User: What surface does this antibody Fv cover on its target, the YozE SAM-like domain-containing protein from Metalysinibacillus?

Target: MNYTKYDYRFFAEVAEIIGKINGGNPKALMETSSFYEMYEEDINFVQHYPPAYWADFIIEECENSGCLART

Starting design: VH: QVQLQQSGAELAKPGASVNLSCKASGYTFTVSQMHWVKQRPGQGLEWIGYILRLSGYSSYNQQFKDKATLTADKSSSTAYMQLSRLTYEDSSVYYCARIDPMYTDGDDESNVWGTGTTVTVSS VL: DVLMTQIPLSLPVSLGDQASISCRSSQNILHSNGNTFLEWYLQKPGQSPKLLIYKVSNLYSGVPDRFSGSGSGTDFTLKISRVEAEDLGVYYCFQDTGDSFTFGSGTKLEIK

Here is the predicted structure of the unmutated complex.
């Protein structure tokens, strides 16, 4: 799937919020979470929630699954 | 095992403010999204809002936007609600709840409610 | 701004009866990904609400299979095939559209 400028802005905002919360590697956390899979499945659904929602979602999911950046 | 521990009953006068707390325990992971719900005696459930405890983002029912303020402590699993300019109509039980309809999967940890905090406003 | 209307407000039954409770939303709550985040809760006197059904029709942990949920779009139904004493209380539907979270008005299931 080819992402637009708006998609990349959304990703950047999610990553910025993740970085402020726990300071890890936001890109790695986003990639190891289900975020991009969900985004590619339905962009409109994902963008219906604010970037802050997804930042919290990604961190919570990775802590529950034991992401490499957090184990 | 998983519990939401709510602060104790509050007795307040009209015009005052009260602060309610909700601490998650028994979880082995971070619990971020926390909802608040009002129930007046003998009445139905009213959704107040939710807070994302990690980012501090909050969203409110329009009816409660000037009544309730949601905050969280990032270093603990604790969410807070301040009720301001209390009136007799604010006398209710206030629940905190871990509600996330997208994540609900039949796991008994995916939907958990506190036992409620009774707030009584009287002169 | 999604309103959830429940019918009936009170449902008197005899034990062993089938019960049916309706919930109607003021607008379609289907998400673009095909999910409908519609839940049913039971609140017994003096207790916190307990989740029964999530995503319209899925039973939550520990909920007996005499409960079932159905519906789509704006119209949703909770059914109890054979009412038992432990089923008495107030039932609420609840919706999440991302923009809005709303409880229904409640339906009291009580003995005739």
């Amino acid at each position: 799937m080819n992402y637009t400028k708006y998609d990349y802005r959304f990703f950047a905002e999610v990553a910025e919020i993740i970085g402020k919360i726990n300071g890890g590697n936001p890109k790695a956390l986003m990639e190891t979470s289900s975020f991009y899979e969900m985004y590619e499945e339905d962009i409109n659904f994902v963008q219906h929630y604010p970037p802050a929602y997804w930042a919290d979602f990604i961190i919570e999911e990775c802590e529950n699954s034991g992401c490499l950046a957090r184990t | 095992q998983v519990q939401l521990q709510q602060s104790g009953a509050e007795l307040a006068k009209p015009g005052a403010s009260v602060n309610l707390s909700c601490k998650a325990s028994g979880y082995t992971f971070t619990v971020s999204q926390m909802h608040w719900v009002k129930q007046r005696p003998g009445q139905g459930l009213e959704w107040i809002g939710y807070i994302l405890r990690l980012s501090g983002y909050s969203s409110y029912n329009q009816q409660f936007k000037d009544k309730a303020t949601l905050t969280a402590d990032k270093s603990s699993s604790t969410a807070y609600m301040q009720l301001s300019r209390l009136t007799y109509e604010d006398s209710s039980v206030y629940y905190c709840a871990r509600i996330d309809p997208m994540y609900t999967d039949g796991d008994d940890e995916s939907n958990v409610w506190g036992t409620g905090t009774t707030v009584t406003v009287s002169s | 701004d999604v309103l959830m209307t429940q019918i009936p407000l009170s449902l008197p039954v005899s034990l062993g009866d089938q019960a049916s409770i309706s919930c109607r939303s003021s607008q379609n709550i289907l998400h673009s990904n095909g999910n409908t985040f519609l839940e049913w809760y039971l609140q017994k006197p003096g207790q916190s609400p307990k989740l029964l059904i999530y995503k319209v029709s899925n039973l939550y942990s520990g909920v007996p299979d005499r409960f079932s949920g159905s519906g789509s779009g704006t119209d949703f139904t909770l059914k109890i095939s054979r009412v038992e004493a432990e089923d008495l209380g107030v039932y609420y539907c609840f919706q999440d559209t991302g923009d809005s979270f709303t409880f229904g008005s409640g339906t009291k299931l009580e003995i005739k």

Model: It covers a mostly helical patch, with aromatic Phe45, Tyr53, Trp54 and Phe57 beside acidic Asp56 and Glu60. Structures here are modelled, so every effect on binding is a prediction rather than a measurement. H: and L: mark the heavy and light chains, each numbered sequentially; unprefixed residues are the target's.

User: What about glutamate in place of H:Ile99, asparagine in place of L:Thr97 and leucine in place of L:Asp99?

Model: H:Ile99 has no consistent target contact, and the other two only graze His48. This step ranks worse. No reliable pose emerges, so the swaps' effects cannot be separated.

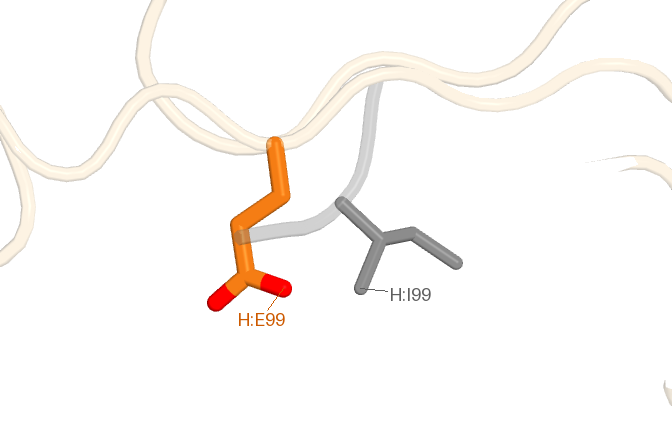
Glutamate in place of H:Ile99, overlaid on the earlier pose, with the old side chain gray, the new one orange and no target residue (otherwise blue) close enough to draw. These views use one predicted model apiece and draw its polar contacts as dashes; the text counts only contacts that most of the models share.

User: And glycine in place of H:Ser55?

Model: This CDR-H2 serine hydrogen-bonds to Asp56 through both backbone and side chain. Predicted affinity is far lower, and the pose is uncertain. Glycine removes the hydroxyl and may also loosen the loop.

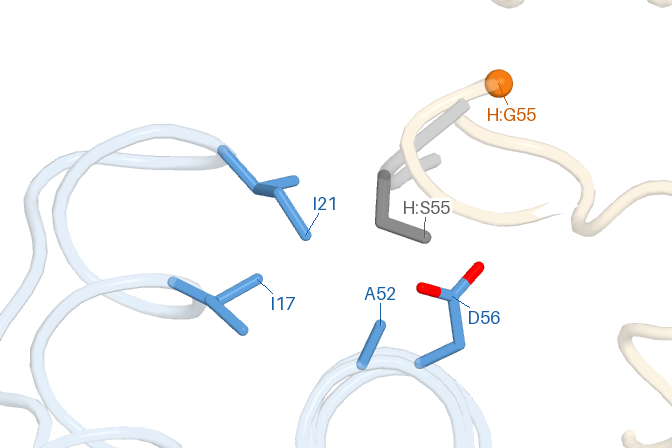
Glycine in place of H:Ser55, overlaid on the earlier pose near Ile21 and Asp56.

User: Suppose asparagine goes in place of H:Leu52, with asparagine in place of L:Thr97 and leucine in place of L:Asp99 again?

Model: H:Leu52 rests against Ala52, Tyr53 and Asp56, while the light-chain pair skims His48. The design comes out far behind in the prediction, without a dependable pose. A polar amide may suit this largely nonpolar spot poorly, though the other swaps could contribute.

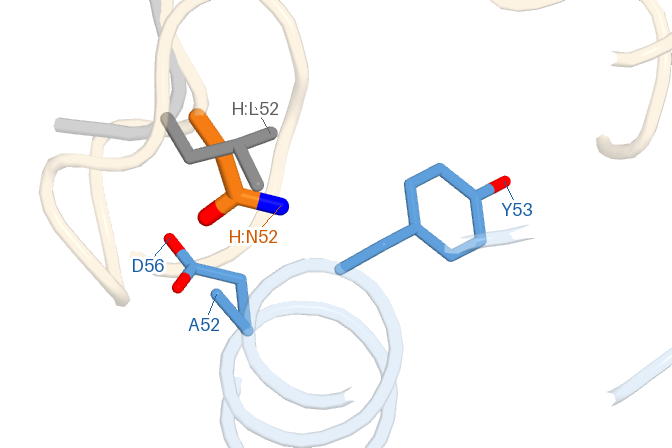
Asparagine in place of H:Leu52, overlaid on the earlier pose beside Ala52, Tyr53 and Asp56.

User: What does proline in place of H:Val31 do?

Model: The valine, in CDR-H1, just brushes Glu60. The swap is predicted to be tolerated, with no clear gain, and is not kept. Proline brushes Glu60 too, so little seems to change locally, although H:Met102 picks up Met38.

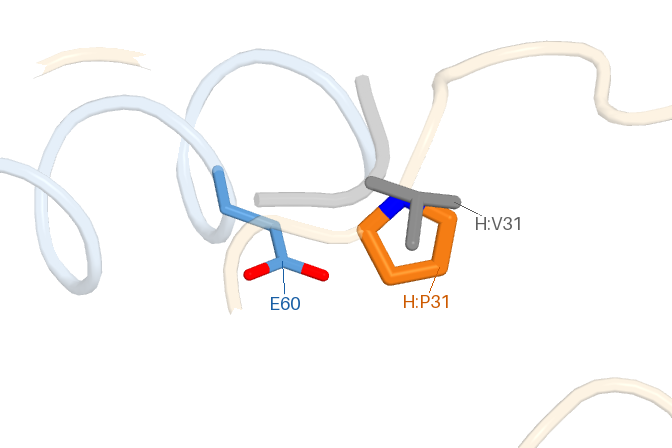
Proline in place of H:Val31, near Glu60.

User: And tyrosine in place of L:Phe37?

Model: This CDR-L1 ring lies against Phe45. Predicted affinity is lower, and no trustworthy pose is found. The added hydroxyl may be hard to accommodate in a hydrophobic contact.

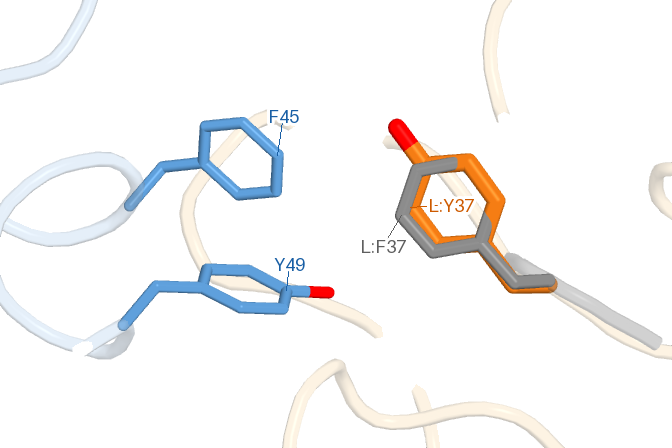
Tyrosine in place of L:Phe37, overlaid on the earlier pose near Phe45 and Tyr49.

User: How about phenylalanine in place of H:Gln33?

Model: The glutamine, in CDR-H1, hardly reaches Tyr53. The modelled interface improves greatly, and this becomes the working design. The new ring packs against Tyr49 and Tyr53, probably covering aromatic surface that glutamine leaves unused.

Other contacts shift too. H:Val31 meets Tyr53, and H:Arg53 gains a backbone hydrogen bond to Asp56 and a salt bridge to Glu60. Meanwhile H:Leu52 loses Asp56, L:His31 loses Phe45 and L:Ser32 loses Asp42.

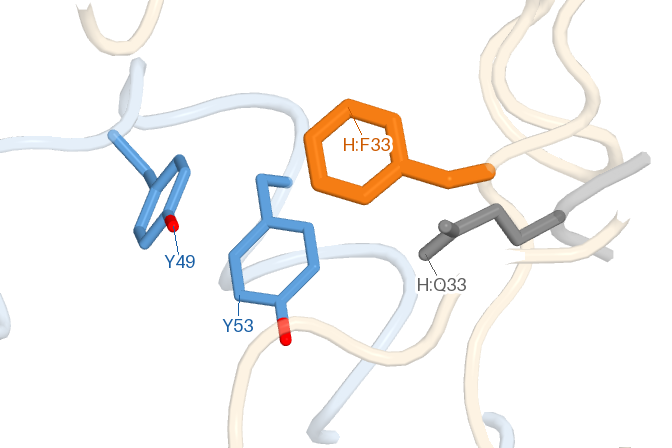
Phenylalanine in place of H:Gln33, with Tyr49 and Tyr53.

User: What happens with lysine in place of L:Asp96?

Model: This CDR-L3 aspartate hydrogen-bonds to His48 and Tyr49 and leans on the tyrosine. The swap is predicted to be severely damaging, leaving the pose unresolved. Lysine is longer, positive and unable to accept those side-chain bonds, which likely explains the loss.

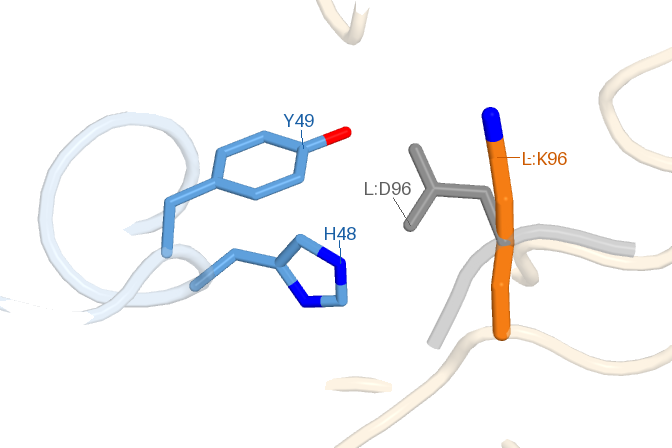
Lysine in place of L:Asp96, with His48 and Tyr49.

User: And tryptophan in place of H:Leu52?

Model: The leucine now sits against Ala52 and Tyr53. The variant ranks far worse and has no convincing pose. The indole is probably too bulky so close to the helix.

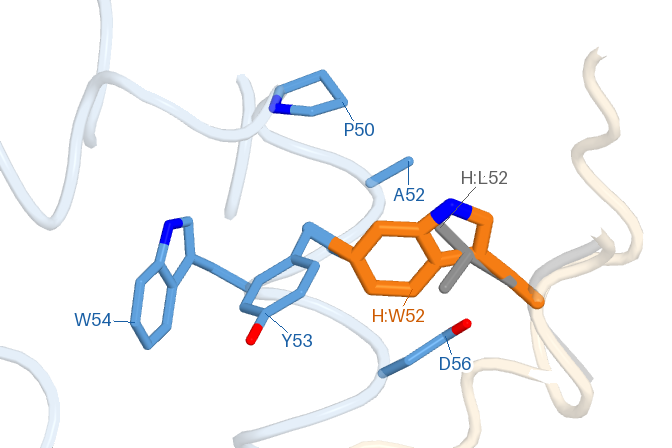
Tryptophan in place of H:Leu52, near Ala52, Tyr53 and Asp56.

User: What about methionine in place of H:Leu54?

Model: The leucine contacts Ile21, Asp56, Ile59 and Glu60, and its backbone bonds to Asp56. Predicted affinity is essentially unchanged, so leucine stays. Methionine retains everything but Ile59, suggesting that a flexible hydrophobe of similar size can serve.

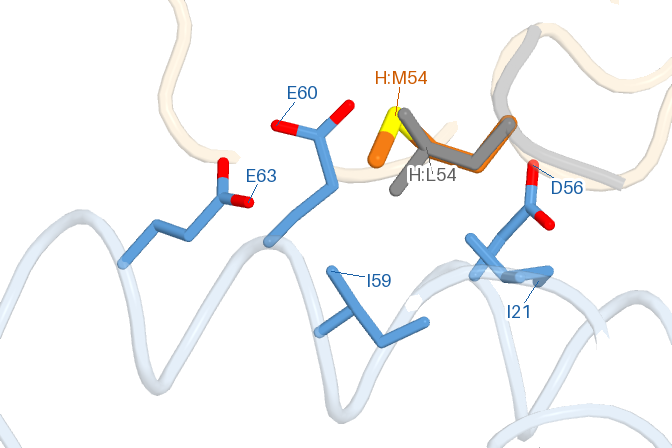
Methionine in place of H:Leu54, among Ile21, Asp56, Ile59 and Glu60.

User: Take phenylalanine in place of H:Tyr57, valine in place of L:Ser32 and arginine in place of L:Asn35.

Model: H:Tyr57 covers Pro50 and Ala52, L:Ser32 hydrogen-bonds to Asn44, and L:Asn35 bonds to Asp42 while touching Phe45. The modelled interface deteriorates sharply. Phenylalanine keeps tyrosine's contacts, valine makes no lasting one, and arginine forms a salt bridge to Glu41 instead. H:Val31 also loses Tyr53, and L:Phe37 and L:Asp96 lose contacts with His48. Disrupted light-chain bonding is a plausible cause, though no swap is isolated.

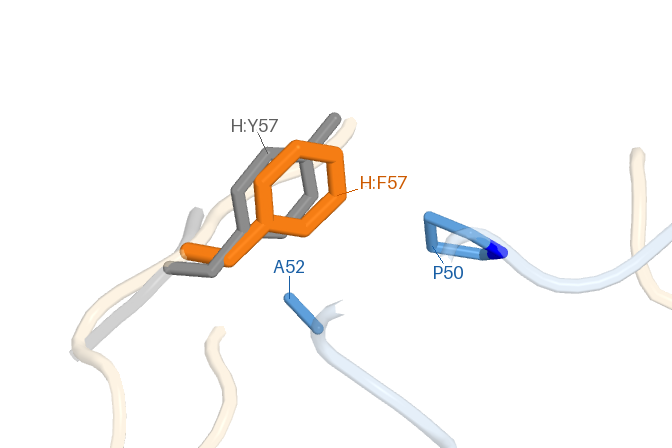
Phenylalanine in place of H:Tyr57, with Pro50 and Ala52.

User: And asparagine in place of L:Thr97 by itself?

Model: The threonine only grazes His48. This step comes out behind in the prediction. Asparagine grazes it likewise, while H:Val31 slips off Tyr53; the local contacts offer no explanation.

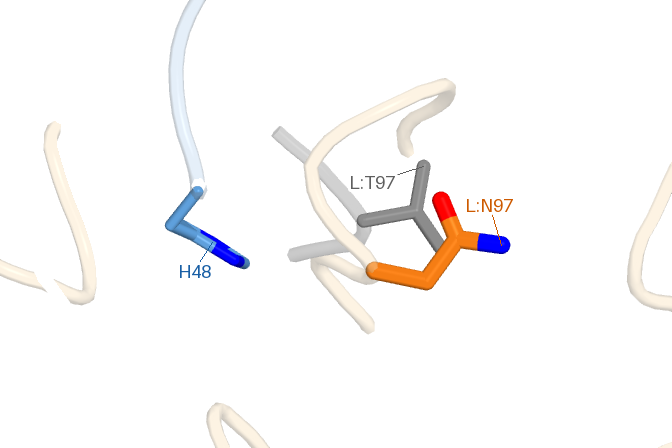
Asparagine in place of L:Thr97, near His48.

User: What about glycine in place of H:Phe29, isoleucine in place of H:Leu52 and phenylalanine in place of H:Leu54?

Model: H:Phe29 skims Glu60 and Asn64, H:Leu52 meets Ala52 and Tyr53, and H:Leu54 spans Ile21, Asp56, Ile59 and Glu60. Predicted affinity is much lower. Glycine skims only Glu60, isoleucine adds Asp56, and the new phenylalanine loses Glu60. H:Val31 gains a backbone bond to Glu60, but H:Ser55 loses its side-chain bond to Asp56. That loss may matter, echoing the glycine swap at H:Ser55, but the blame cannot be assigned.

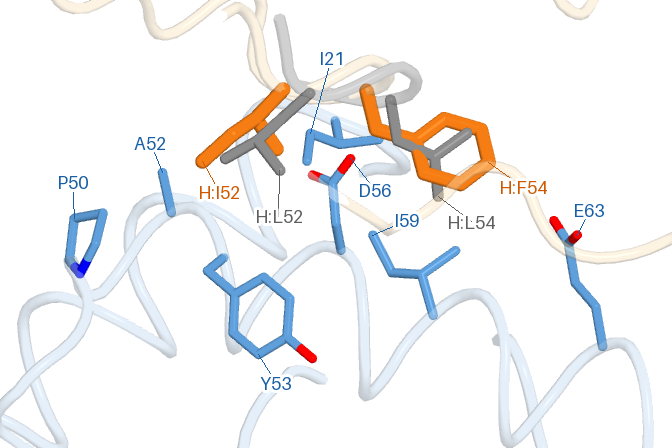
Phenylalanine in place of H:Leu54 and isoleucine in place of H:Leu52, near Ile21, Ala52, Tyr53 and Asp56.

User: Consider phenylalanine in place of H:Tyr50, serine in place of H:Pro101 and leucine in place of L:Asp96.

Model: H:Tyr50 scarcely reaches Pro50, H:Pro101 nestles against Tyr49 and Tyr53, and L:Asp96 bonds to His48 and Tyr49. The combination ranks far worse, with no settled pose. Leucine, like lysine, cannot accept aspartate's hydrogen bonds, and serine may relax CDR-H3; either could contribute.

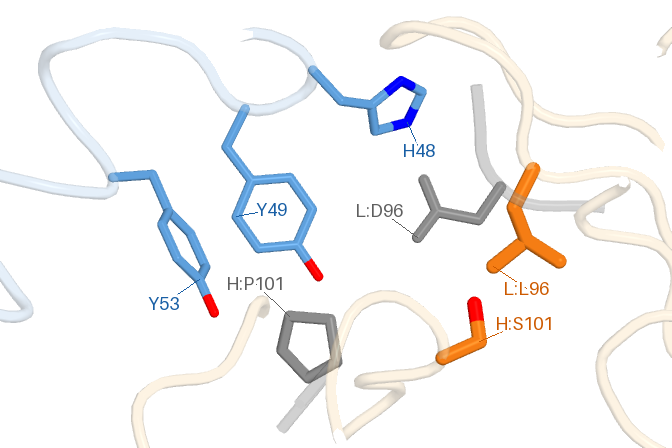
Serine in place of H:Pro101 and leucine in place of L:Asp96, with His48, Tyr49 and Tyr53.

User: And proline in place of H:Val31, asparagine in place of H:Asp100 and phenylalanine in place of H:Met102?

Model: H:Val31 rests on Tyr53, which H:Asp100 only brushes, and H:Met102 lies among Met38, Phe45, Trp54 and Phe57. Predicted affinity is higher, and all three swaps enter the working design. Proline packs against Tyr53 and Phe57 and forms a backbone bond to Tyr53. Asparagine remains peripheral, phenylalanine adds Tyr53 to methionine's partners, and L:Ser32 loses Asn44. Fuller packing in the aromatic cluster is a likely reason, but no single swap can take the credit.

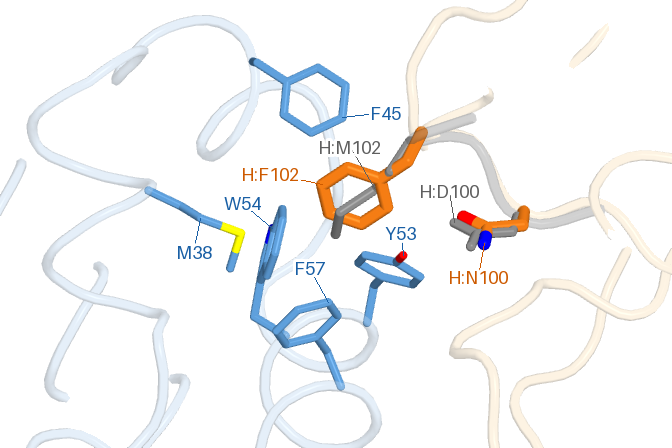
Phenylalanine in place of H:Met102 and asparagine in place of H:Asp100, with Met38, Phe45, Tyr53, Trp54 and Phe57.

User: What about isoleucine in place of H:Phe33, valine in place of H:Leu54 and serine in place of L:Phe37?

Model: H:Phe33 covers Tyr49 and Tyr53, H:Leu54 reaches Ile21, Asp56, Ile59 and Glu60, and L:Phe37 contacts Phe45 and His48. Together the swaps are predicted to be highly damaging. Isoleucine loses Tyr49, valine loses Ile59 and Glu60, and serine merely grazes His48. H:Pro31, H:Tyr57 and H:Phe102 shed contacts too. The smaller side chains probably leave the interface underfilled.

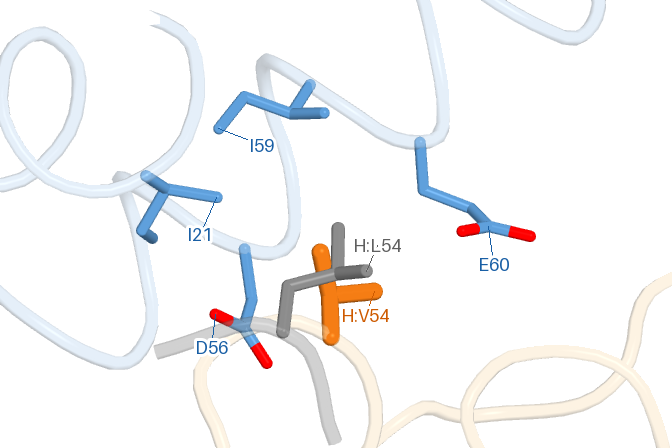
Valine in place of H:Leu54, with Ile21, Asp56, Ile59 and Glu60.

User: How does tyrosine in place of L:Phe37 fare in this background?

Model: The phenylalanine touches Phe45 and His48. The modelled interface deteriorates. Tyrosine keeps His48 but loses Phe45, and L:Asp96 stops packing against Tyr49, although L:His31 gains a bond to His48. Both tyrosine results suggest that the hydroxyl fits poorly here.

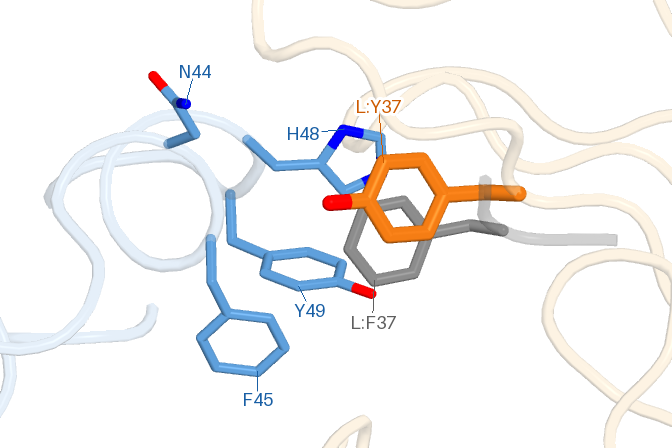
Tyrosine in place of L:Phe37, near Phe45, His48 and Tyr49.

User: And asparagine in place of L:Thr97 in this background?

Model: Threonine still just skims His48. The variant ranks about level and is not kept. Asparagine skims His48 too, while H:Phe29 gains Glu61 and H:Pro31 loses its packing against Tyr53. The contacts do not explain why the earlier penalty disappears.

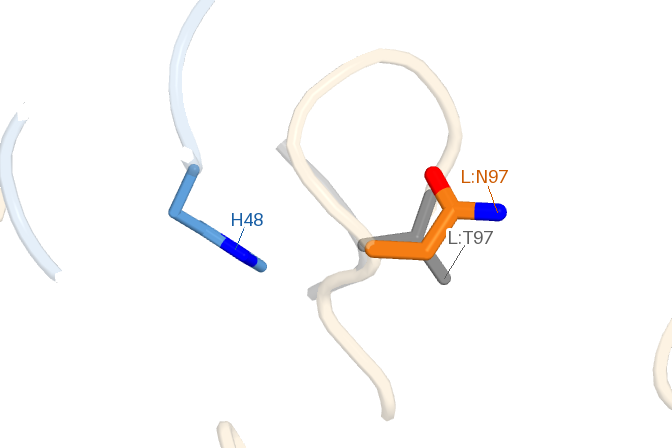
Asparagine in place of L:Thr97, beside His48.

User: Which design is best overall?

Model: The working design, carrying H:Pro31, H:Phe33, H:Asn100 and H:Phe102. Its predicted affinity is far higher than the starting design's, with moderate confidence in the modelled interface.

Final design: VH: QVQLQQSGAELAKPGASVNLSCKASGYTFTPSFMHWVKQRPGQGLEWIGYILRLSGYSSYNQQFKDKATLTADKSSSTAYMQLSRLTYEDSSVYYCARINPFYTDGDDESNVWGTGTTVTVSS VL: DVLMTQIPLSLPVSLGDQASISCRSSQNILHSNGNTFLEWYLQKPGQSPKLLIYKVSNLYSGVPDRFSGSGSGTDFTLKISRVEAEDLGVYYCFQDTGDSFTFGSGTKLEIK

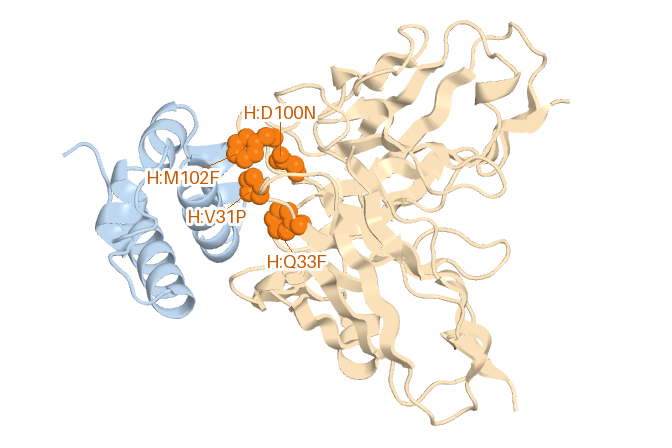
The final complex, with the target pale blue, the binder pale orange and the changed side chains as orange spheres.

User: So what does this target want from a binder?

Model: The predictions favor nonpolar rings on its aromatic surface. The clearest case is H:Phe33 against Tyr49 and Tyr53. H:Phe102 among Met38, Phe45, Trp54 and Phe57, and H:Pro31 against Tyr53, are supported only as part of a combination. L:Phe37 beside Phe45 does best without a hydroxyl.

They also favor medium-sized hydrophobes in CDR-H2: leucine at H:52, and leucine or methionine at H:54. Around that packing belong short polar partners, H:Ser55 for Asp56 and L:Asp96 for His48 and Tyr49, while H:Arg53 pairs with Glu60. The predictions argue against removing those hydrogen bonds, crowding H:52 or shrinking several packing residues at once.